User: An arginine stands out beside a largely nonpolar patch on my target, an EthD domain-containing protein from Pseudomonadota. How does this nanobody meet that site?

Target: MATLIVSYPVSEGATFDRDYYLSRHIPLAQSAWGQFGLQAAEVLFPAAGQQPLAAMVIMRFADQANIDDALASPGTAEVVADVTNFTNLAPVIFRAND

Starting nanobody: EVQLVESGGGLVKPGGSLRLSCAASGFTFRLFAMAWFRQAPGKEREFVSAISNSGDTYYVDSVKGRFTISRDNAKNSLYLQMNSLRAEDTAVYYCAAGLEPSWNDNMYHYWGQGTLVTVSS

Predicted starting complex, target first:
């Protein structure tokens, strides 16, 4: 089991459109990466107050090779290009074994 | 239309210095990891250096301490400062863009056409 976490650390002047992220961006990512064994996607938003992250998504894959294939795929460029449609933040990627 | 255009290559003597530039357009530069690869005559393309979207840098062991990768997000530009050049650094140098830094060239989505660096007496 392998996990891809994409998080959005808060910086000064941060904007983050939660509705667009859930209704447009996450479906785009699922469409781009579903063929590479994306099994689940769980989005988390901060509960209250000022927090270090504006959002994160936990994406489950069967193994690290599936993540490699997904990230290398042509669809990934479209996923990255969509980021400016919902946030002025830059995503940070964390890859884990589990 | 995505473009990565390398410049700054040339002929230099061993021990010399060159500064490579890569001008990017057609994509949101600040969101991408950027890398330099090189290909010597008759050899496979190999990783040289990468810089993450947050500025973390990575180098192949053979260039550590001699090469410095940097980026200027305001100018959509990637740089490679190459010092103490050796004959074995002779290659075509390619600029590449991908989601994360990687030694594997398959992880990069956009590529330049390359700039030739020749290190010769």
């Amino acid at each position: 089991m392998a996990t891809l976490i994409v998080s959005y650390p808060v910086s000064e002047g941060a904007t983050f459109d939660r509705d667009y992220y859930l209704s447009r961006h996450i479906p785009l990512a699922q469409s781009a990466w579903g063929q590479f064994g994306l099994q689940a996607a769980e989005v988390l938003f901060p509960a209250a107050g000022q927090q270090p992250l504006a959002a994160m998504v936990i994406m489950r894959f069967a193994d690290q090779a599936n993540i490699d294939d997904a990230l290398a795929s042509p669809g990934t460029a479209e996923v990255v290009a969509d980021v400016t449609n919902f946030t002025n933040l830059a995503p940070v990627i964390f890859r884990a074994n589990d | 239309e995505v473009q990565l255009v390398e410049s700054g290559g040339g002929l230099v003597k061993p021990g010399g210095s060159l500064r490579l530039s890569c001008a990017a357009s057609g994509f949101t530069f600040r969101l991408f990891a950027m890398a330099w690869f090189r290909q010597a005559p008759g050899k496979e393309r190999e990783f040289v250096s990468a810089i993450s979207n947050s500025g973390d840098t990575y180098y192949v062991d053979s260039v550590k301490g001699r090469f410095t990768i940097s980026r200027d997000n305001a100018k959509n530009s990637l740089y490679l400062q190459m010092n103490s050049l050796r004959a074995e650094d002779t290659a075509v140098y390619y600029c590449a863009a991908g989601l994360e830094p990687s030694w594997n060239d398959n992880m990069y989505h956009y590529w330049g056409q390359g700039t030739l660096v020749t290190v010769s007496s």

Model: The structures and binding changes described here all come from computational prediction, not measurement. Numbering runs sequentially along each chain and follows no antibody scheme.

That arginine, the target's Arg95, forms a salt bridge with Glu100 in the binder's CDR3. Leu99, Met107 and His109 of the same loop lie against a mostly helical surface around target Leu71 and Thr76. In CDR1, Leu31 and Phe32 meet target Val80, and Thr28 touches target Thr84. Asn53 in CDR2 hydrogen bonds to the backbone of target Pro91.

User: Does Asn106Arg in the binder favour or disfavour binding?

Model: It strongly favours predicted binding. The CDR3 asparagine only grazes target Ala72, whereas arginine forms a salt bridge with target Asp69. Its length and positive charge probably suit this acidic stretch of helix. The substitution is carried forward.

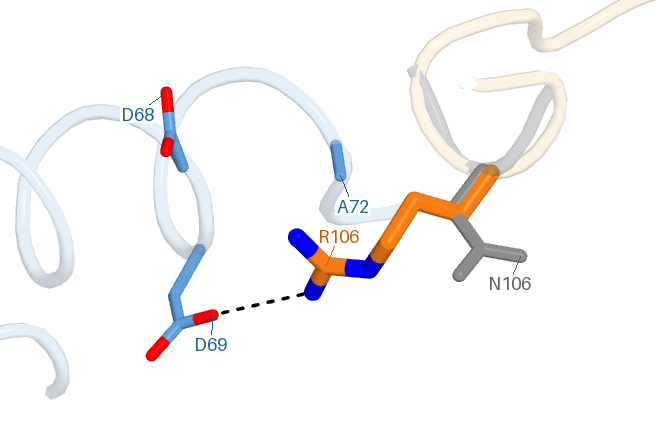
Asn106Arg, with the old side chain gray, the new one orange, and target Asp68, Asp69 and Ala72 blue. These views use one predicted model apiece and draw its polar contacts as dashes; the discussion ignores those that don't recur across predictions.

User: What verdict would you give Glu100Phe on top of that?

Model: Unfavourable; predicted binding falls far below the best design so far. Glutamate touches target Leu71 and pairs with Arg95. Phenylalanine rests against target Ile93 and Arg95, but that packing apparently cannot replace the charge pair. Glu100 stays.

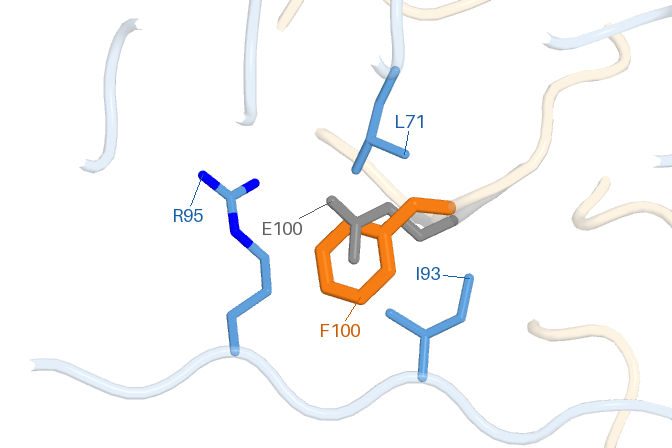
Glu100Phe beside target Leu71, Ile93 and Arg95.

User: Good or bad for binding: Tyr110Val?

Model: Very bad, by prediction. This CDR3 tyrosine only brushes target Ala77, yet with valine the binder cannot be placed reliably. So light a contact does not explain the loss, though the ring may support the loop's shape. Tyr110 is kept.

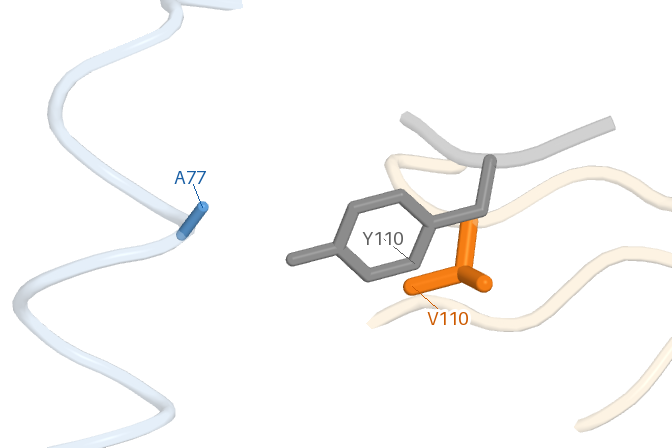
Tyr110Val near target Ala77.

User: Comment on whether Tyr58Glu favours or disfavours binding.

Model: It is predicted to do neither. Neither side chain at this CDR2 position keeps in contact with the target, which may be why a new charge matters so little. The substitution is left out.

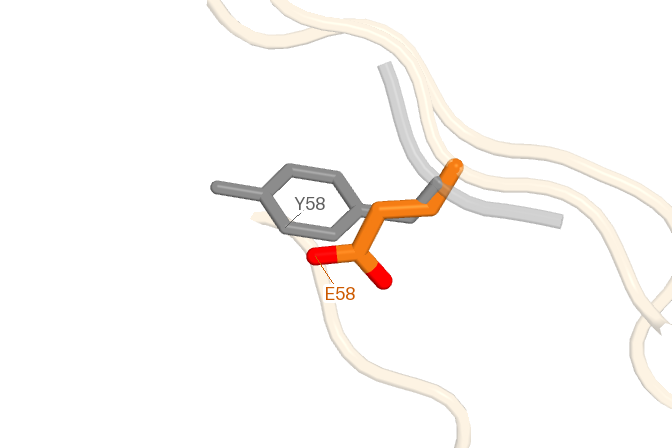
Tyr58Glu, with no target residue close enough to draw.

User: What is your verdict on Phe32Trp?

Model: Favourable; modelled binding rises sharply. Phenylalanine in CDR1 touches target Val80, while tryptophan spans both Ala77 and Val80. The larger ring seems to cover this nonpolar helix face better, even though binder Leu99 loses target Val80 and binder Glu100 loses target Leu71. The best design so far now carries Asn106Arg + Phe32Trp.

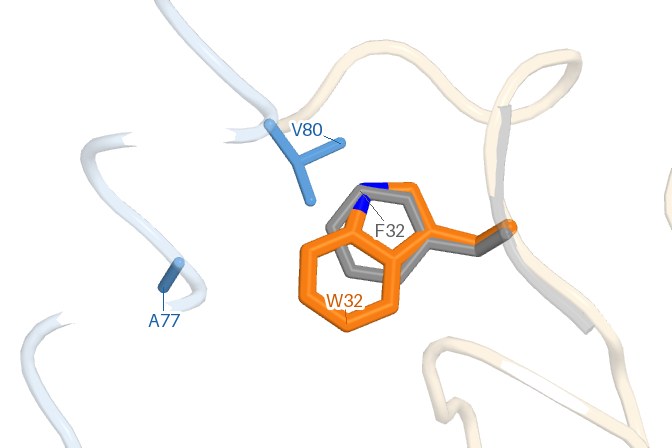
Phe32Trp against target Ala77 and Val80.

User: Is Leu31Val, next door, good or bad?

Model: Bad, with a large predicted loss. Leucine nestles against target Val80, Val83 and Ala90. Valine keeps Val80 but trades the others for Pro91, so it is probably too short to fill the same space. Binder Arg30 gains contacts with target Thr87 and Asn88, and binder Leu99 regains Val80, without rescuing the design. Leu31 stays.

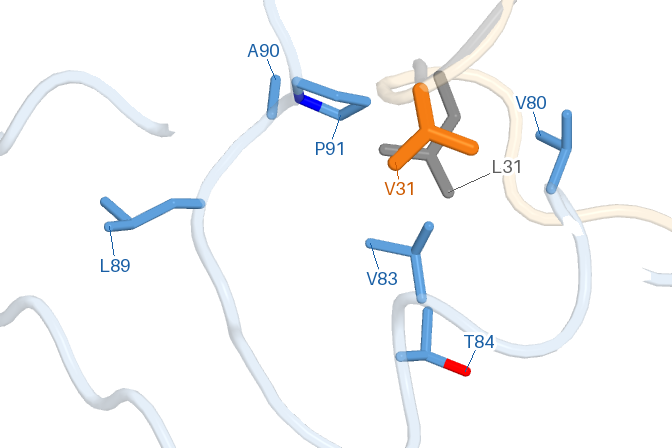
Leu31Val among target Val80, Val83, Ala90 and Pro91.

User: Would Met107Lys favour or disfavour binding?

Model: It disfavours computed binding. The CDR3 methionine lies across target Asp68, Leu71 and Ala72. Lysine forms a salt bridge with Asp68, but leaves the other two and brings its positive charge near target Arg95. Binder Arg106 also loses its salt bridge, and binder Leu99 shifts from target Leu71 and Ile93 to Val80. The new pairing appears to cost more than it returns, so methionine remains.

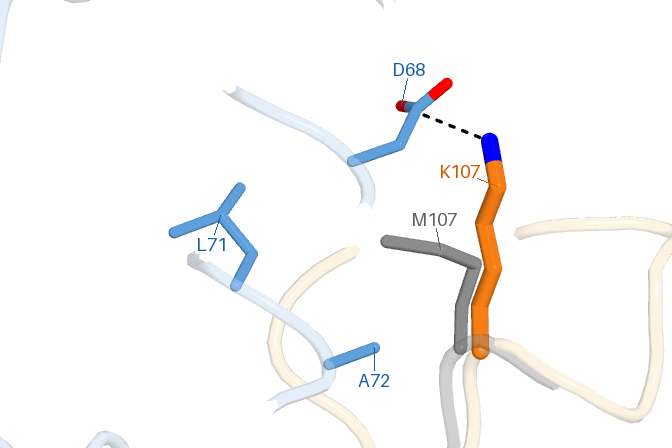
Met107Lys beside target Asp68, Leu71 and Ala72.

User: How would you judge His109Thr?

Model: Unfavourable; expected binding goes down. Histidine in CDR3 hydrogen bonds to the backbone of target Leu71 and sits against Ala72 and Thr76. Threonine merely skims target Ala77, presumably lacking the reach for those contacts. His109 is retained.

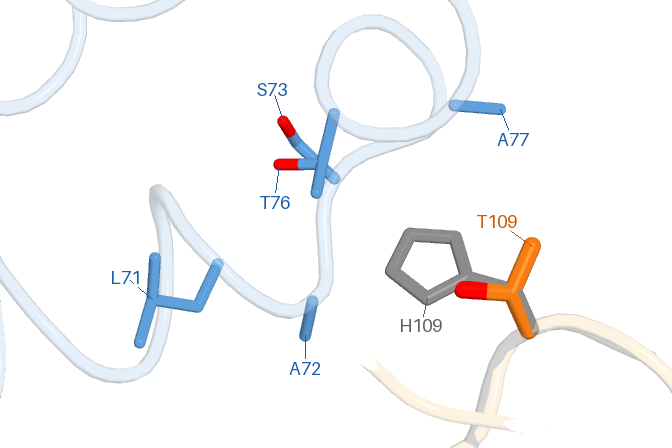
His109Thr with target Leu71, Ala72, Thr76 and Ala77.

User: Good or bad for binding: Met107Leu?

Model: Bad, according to the prediction. Of methionine's target partners, leucine keeps Asp68 and loses Leu71 and Ala72, while binder Leu99 exchanges target Leu71 for Val80. Being nonpolar is apparently not enough here, and a flexible, unbranched chain may fit the helix better. Met107 stays.

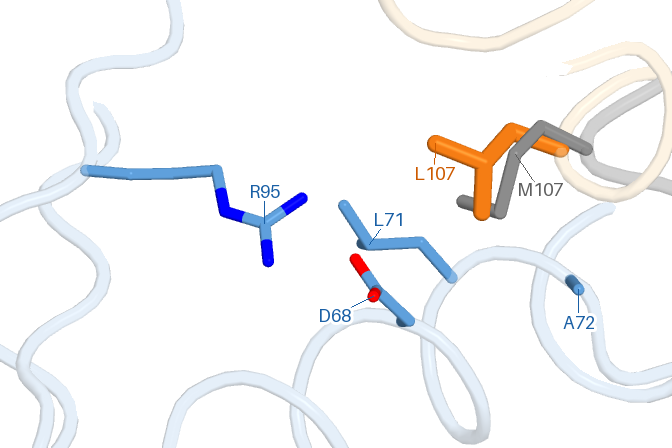
Met107Leu near target Asp68, Leu71, Ala72 and Arg95.

User: Does Asn53Ser favour or disfavour binding?

Model: It disfavours predicted binding. Asparagine's hydrogen bond to the backbone of target Pro91 gives way to a glancing touch on that residue. Small, polar serine may offer too little in place of the bond. The design is set aside.

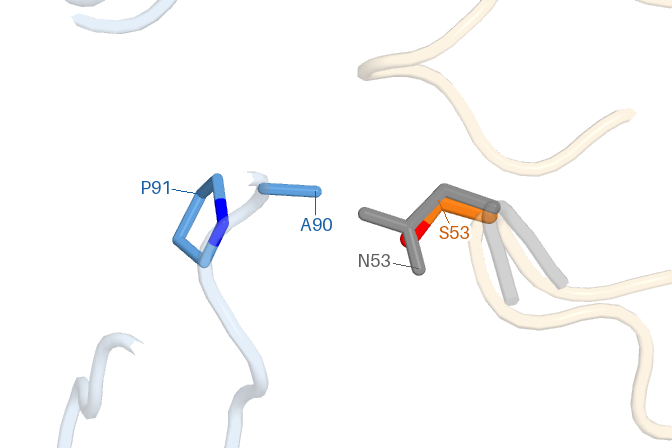
Asn53Ser beside target Ala90 and Pro91.

User: What verdict does Trp103Leu get?

Model: Neutral; modelled binding is about flat. Although this position is in CDR3, neither tryptophan nor leucine engages the target consistently, so there is probably little interface to lose. Trp103 remains.

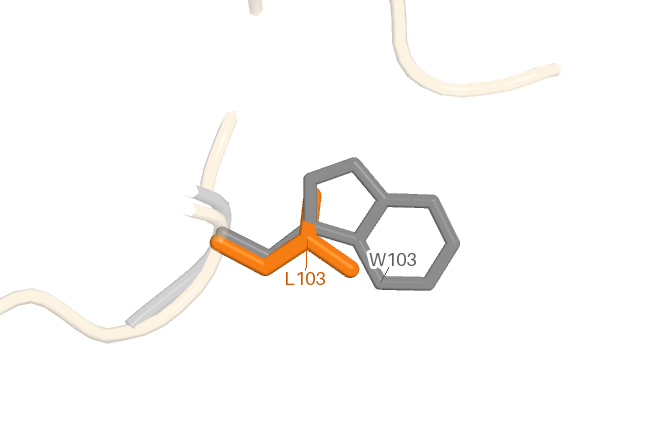
Trp103Leu, with no target residue near enough to show.

User: Is Met107Trp good or bad?

Model: Bad; computed binding drops steeply. Tryptophan keeps methionine's contacts with target Asp68 and Leu71 but loses Ala72. That alone hardly explains the size of the drop, though the rigid, bulky ring may sit awkwardly against the helix. Methionine is kept.

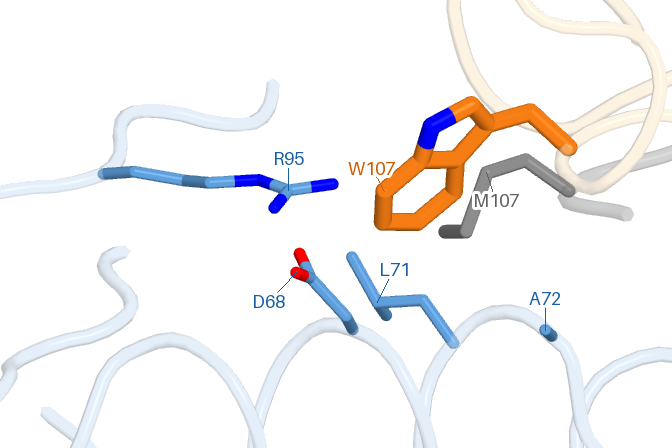
Met107Trp with target Asp68, Leu71, Ala72 and Arg95.

User: Comment on whether Leu99Val favours or disfavours binding.

Model: It favours predicted binding. Both side chains touch target Leu71, Thr76 and Ile93, so the contacts do not explain the gain. The smaller valine might fit more easily now that binder Trp32 lies on target Val80. The best design so far becomes Asn106Arg + Phe32Trp + Leu99Val.

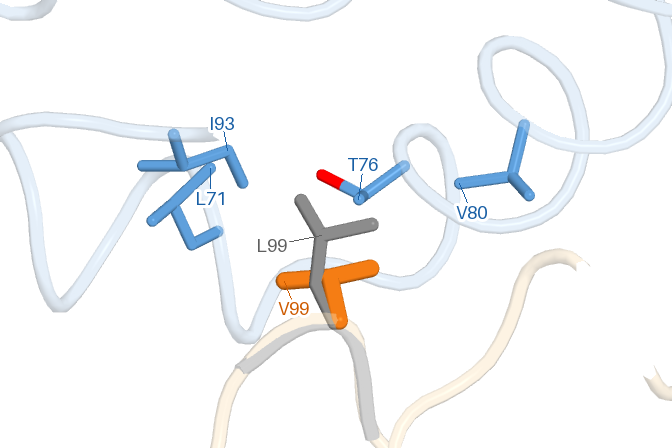
Leu99Val among target Leu71, Thr76, Val80 and Ile93.

User: What verdict would you give Arg30Ile?

Model: Unfavourable; expected binding declines. In the best design so far, this CDR1 arginine hydrogen bonds to the backbone of target Asn88. Isoleucine makes no lasting contact, which probably leaves that target loop less well held. Arg30 stays.

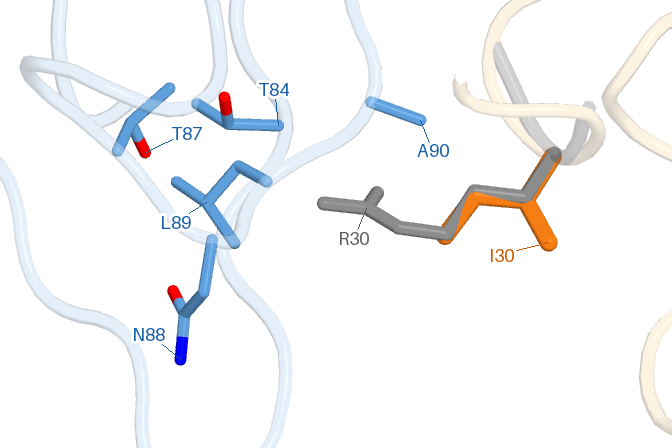
Arg30Ile near target Thr87, Asn88, Leu89 and Ala90.

User: Good or bad for binding: Asn53Val?

Model: Neither, by prediction. Valine gives up the hydrogen bond to target Pro91 and only brushes Ala90 and Pro91, so the bond looks dispensable. Valine may suit these nonpolar neighbours better than serine does, although such faint contacts cannot settle it. Asn53 is retained.

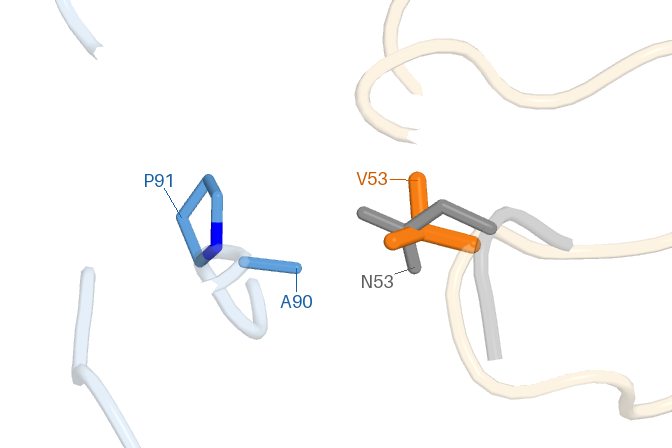
Asn53Val beside target Ala90 and Pro91.

User: Does Arg30Trp favour or disfavour binding?

Model: It is expected to do neither. Tryptophan replaces the backbone hydrogen bond with packing along target Asn88, Leu89 and Ala90. Meanwhile, binder Leu31 moves from target Ala90 to Pro91, and binder Val99 loses target Leu71. The gains and losses seem to cancel, and arginine is kept.

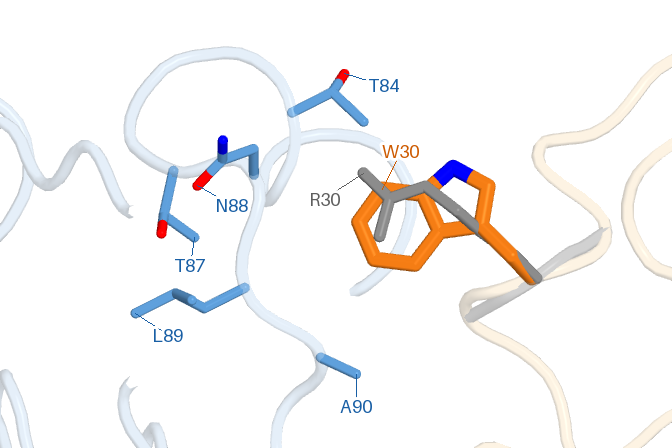
Arg30Trp alongside target Thr87, Asn88, Leu89 and Ala90.

User: What is the verdict on His109Pro?

Model: Unfavourable; modelled binding goes down. Proline loses histidine's hydrogen bond to target Leu71 and its contacts with Ala72 and Thr76. Binder Glu100 also ends up near the like-charged target Asp68. As with threonine, the missing histidine contacts are a likely cause, and proline may bend the loop as well. His109 stays.

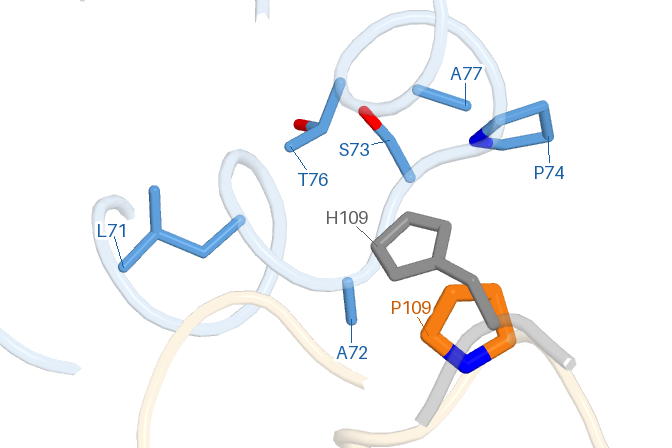
His109Pro near target Leu71, Ala72, Thr76 and Ala77.

User: Which design comes out best overall?

Model: The one carrying Phe32Trp + Leu99Val + Asn106Arg. It is predicted to bind far better than the starting nanobody, and its interface is modelled with confidence.

Its sequence: EVQLVESGGGLVKPGGSLRLSCAASGFTFRLWAMAWFRQAPGKEREFVSAISNSGDTYYVDSVKGRFTISRDNAKNSLYLQMNSLRAEDTAVYYCAAGVEPSWNDRMYHYWGQGTLVTVSS

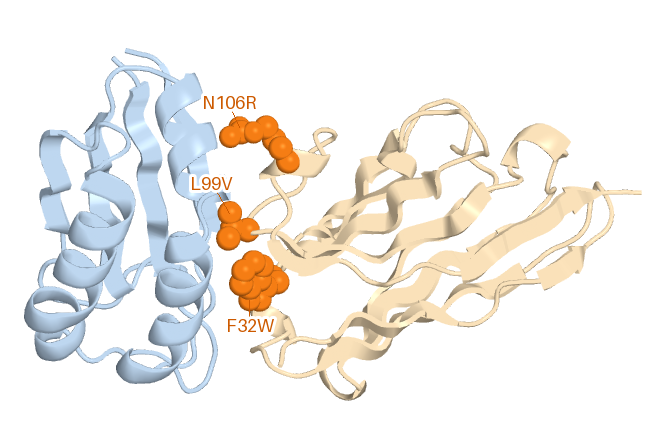
The whole final complex, with the target pale blue, the binder pale orange and the side chains that differ from the start as orange spheres.

User: So what does this target want from a binder?

Model: The predictions favour well-fitted nonpolar packing, flanked by complementary charges. In CDR1, they prefer the broad ring of Trp32 over target Ala77 and Val80, and the reach of Leu31 toward target Val83 and Ala90. In CDR3, they prefer compact Val99 against target Leu71, Thr76 and Ile93, flexible Met107 along the helix, and His109 bonded to the backbone of target Leu71. For charge, they favour acidic Glu100 opposite target Arg95 and long, basic Arg106 opposite target Asp69.

There is more latitude elsewhere in the binder. Position 30 accepts arginine or tryptophan, both of which reach the target's loop, and position 53 accepts asparagine or valine. Positions 58 and 103 tolerate the substitutions tried.

The predictions argue against shortening Leu31, trading Glu100's charge for a ring, putting lysine, leucine or tryptophan at 107, or putting threonine or proline at 109. They also disfavour isoleucine at 30 and serine at 53, and strongly prefer tyrosine to valine at 110, even though that ring scarcely meets the target.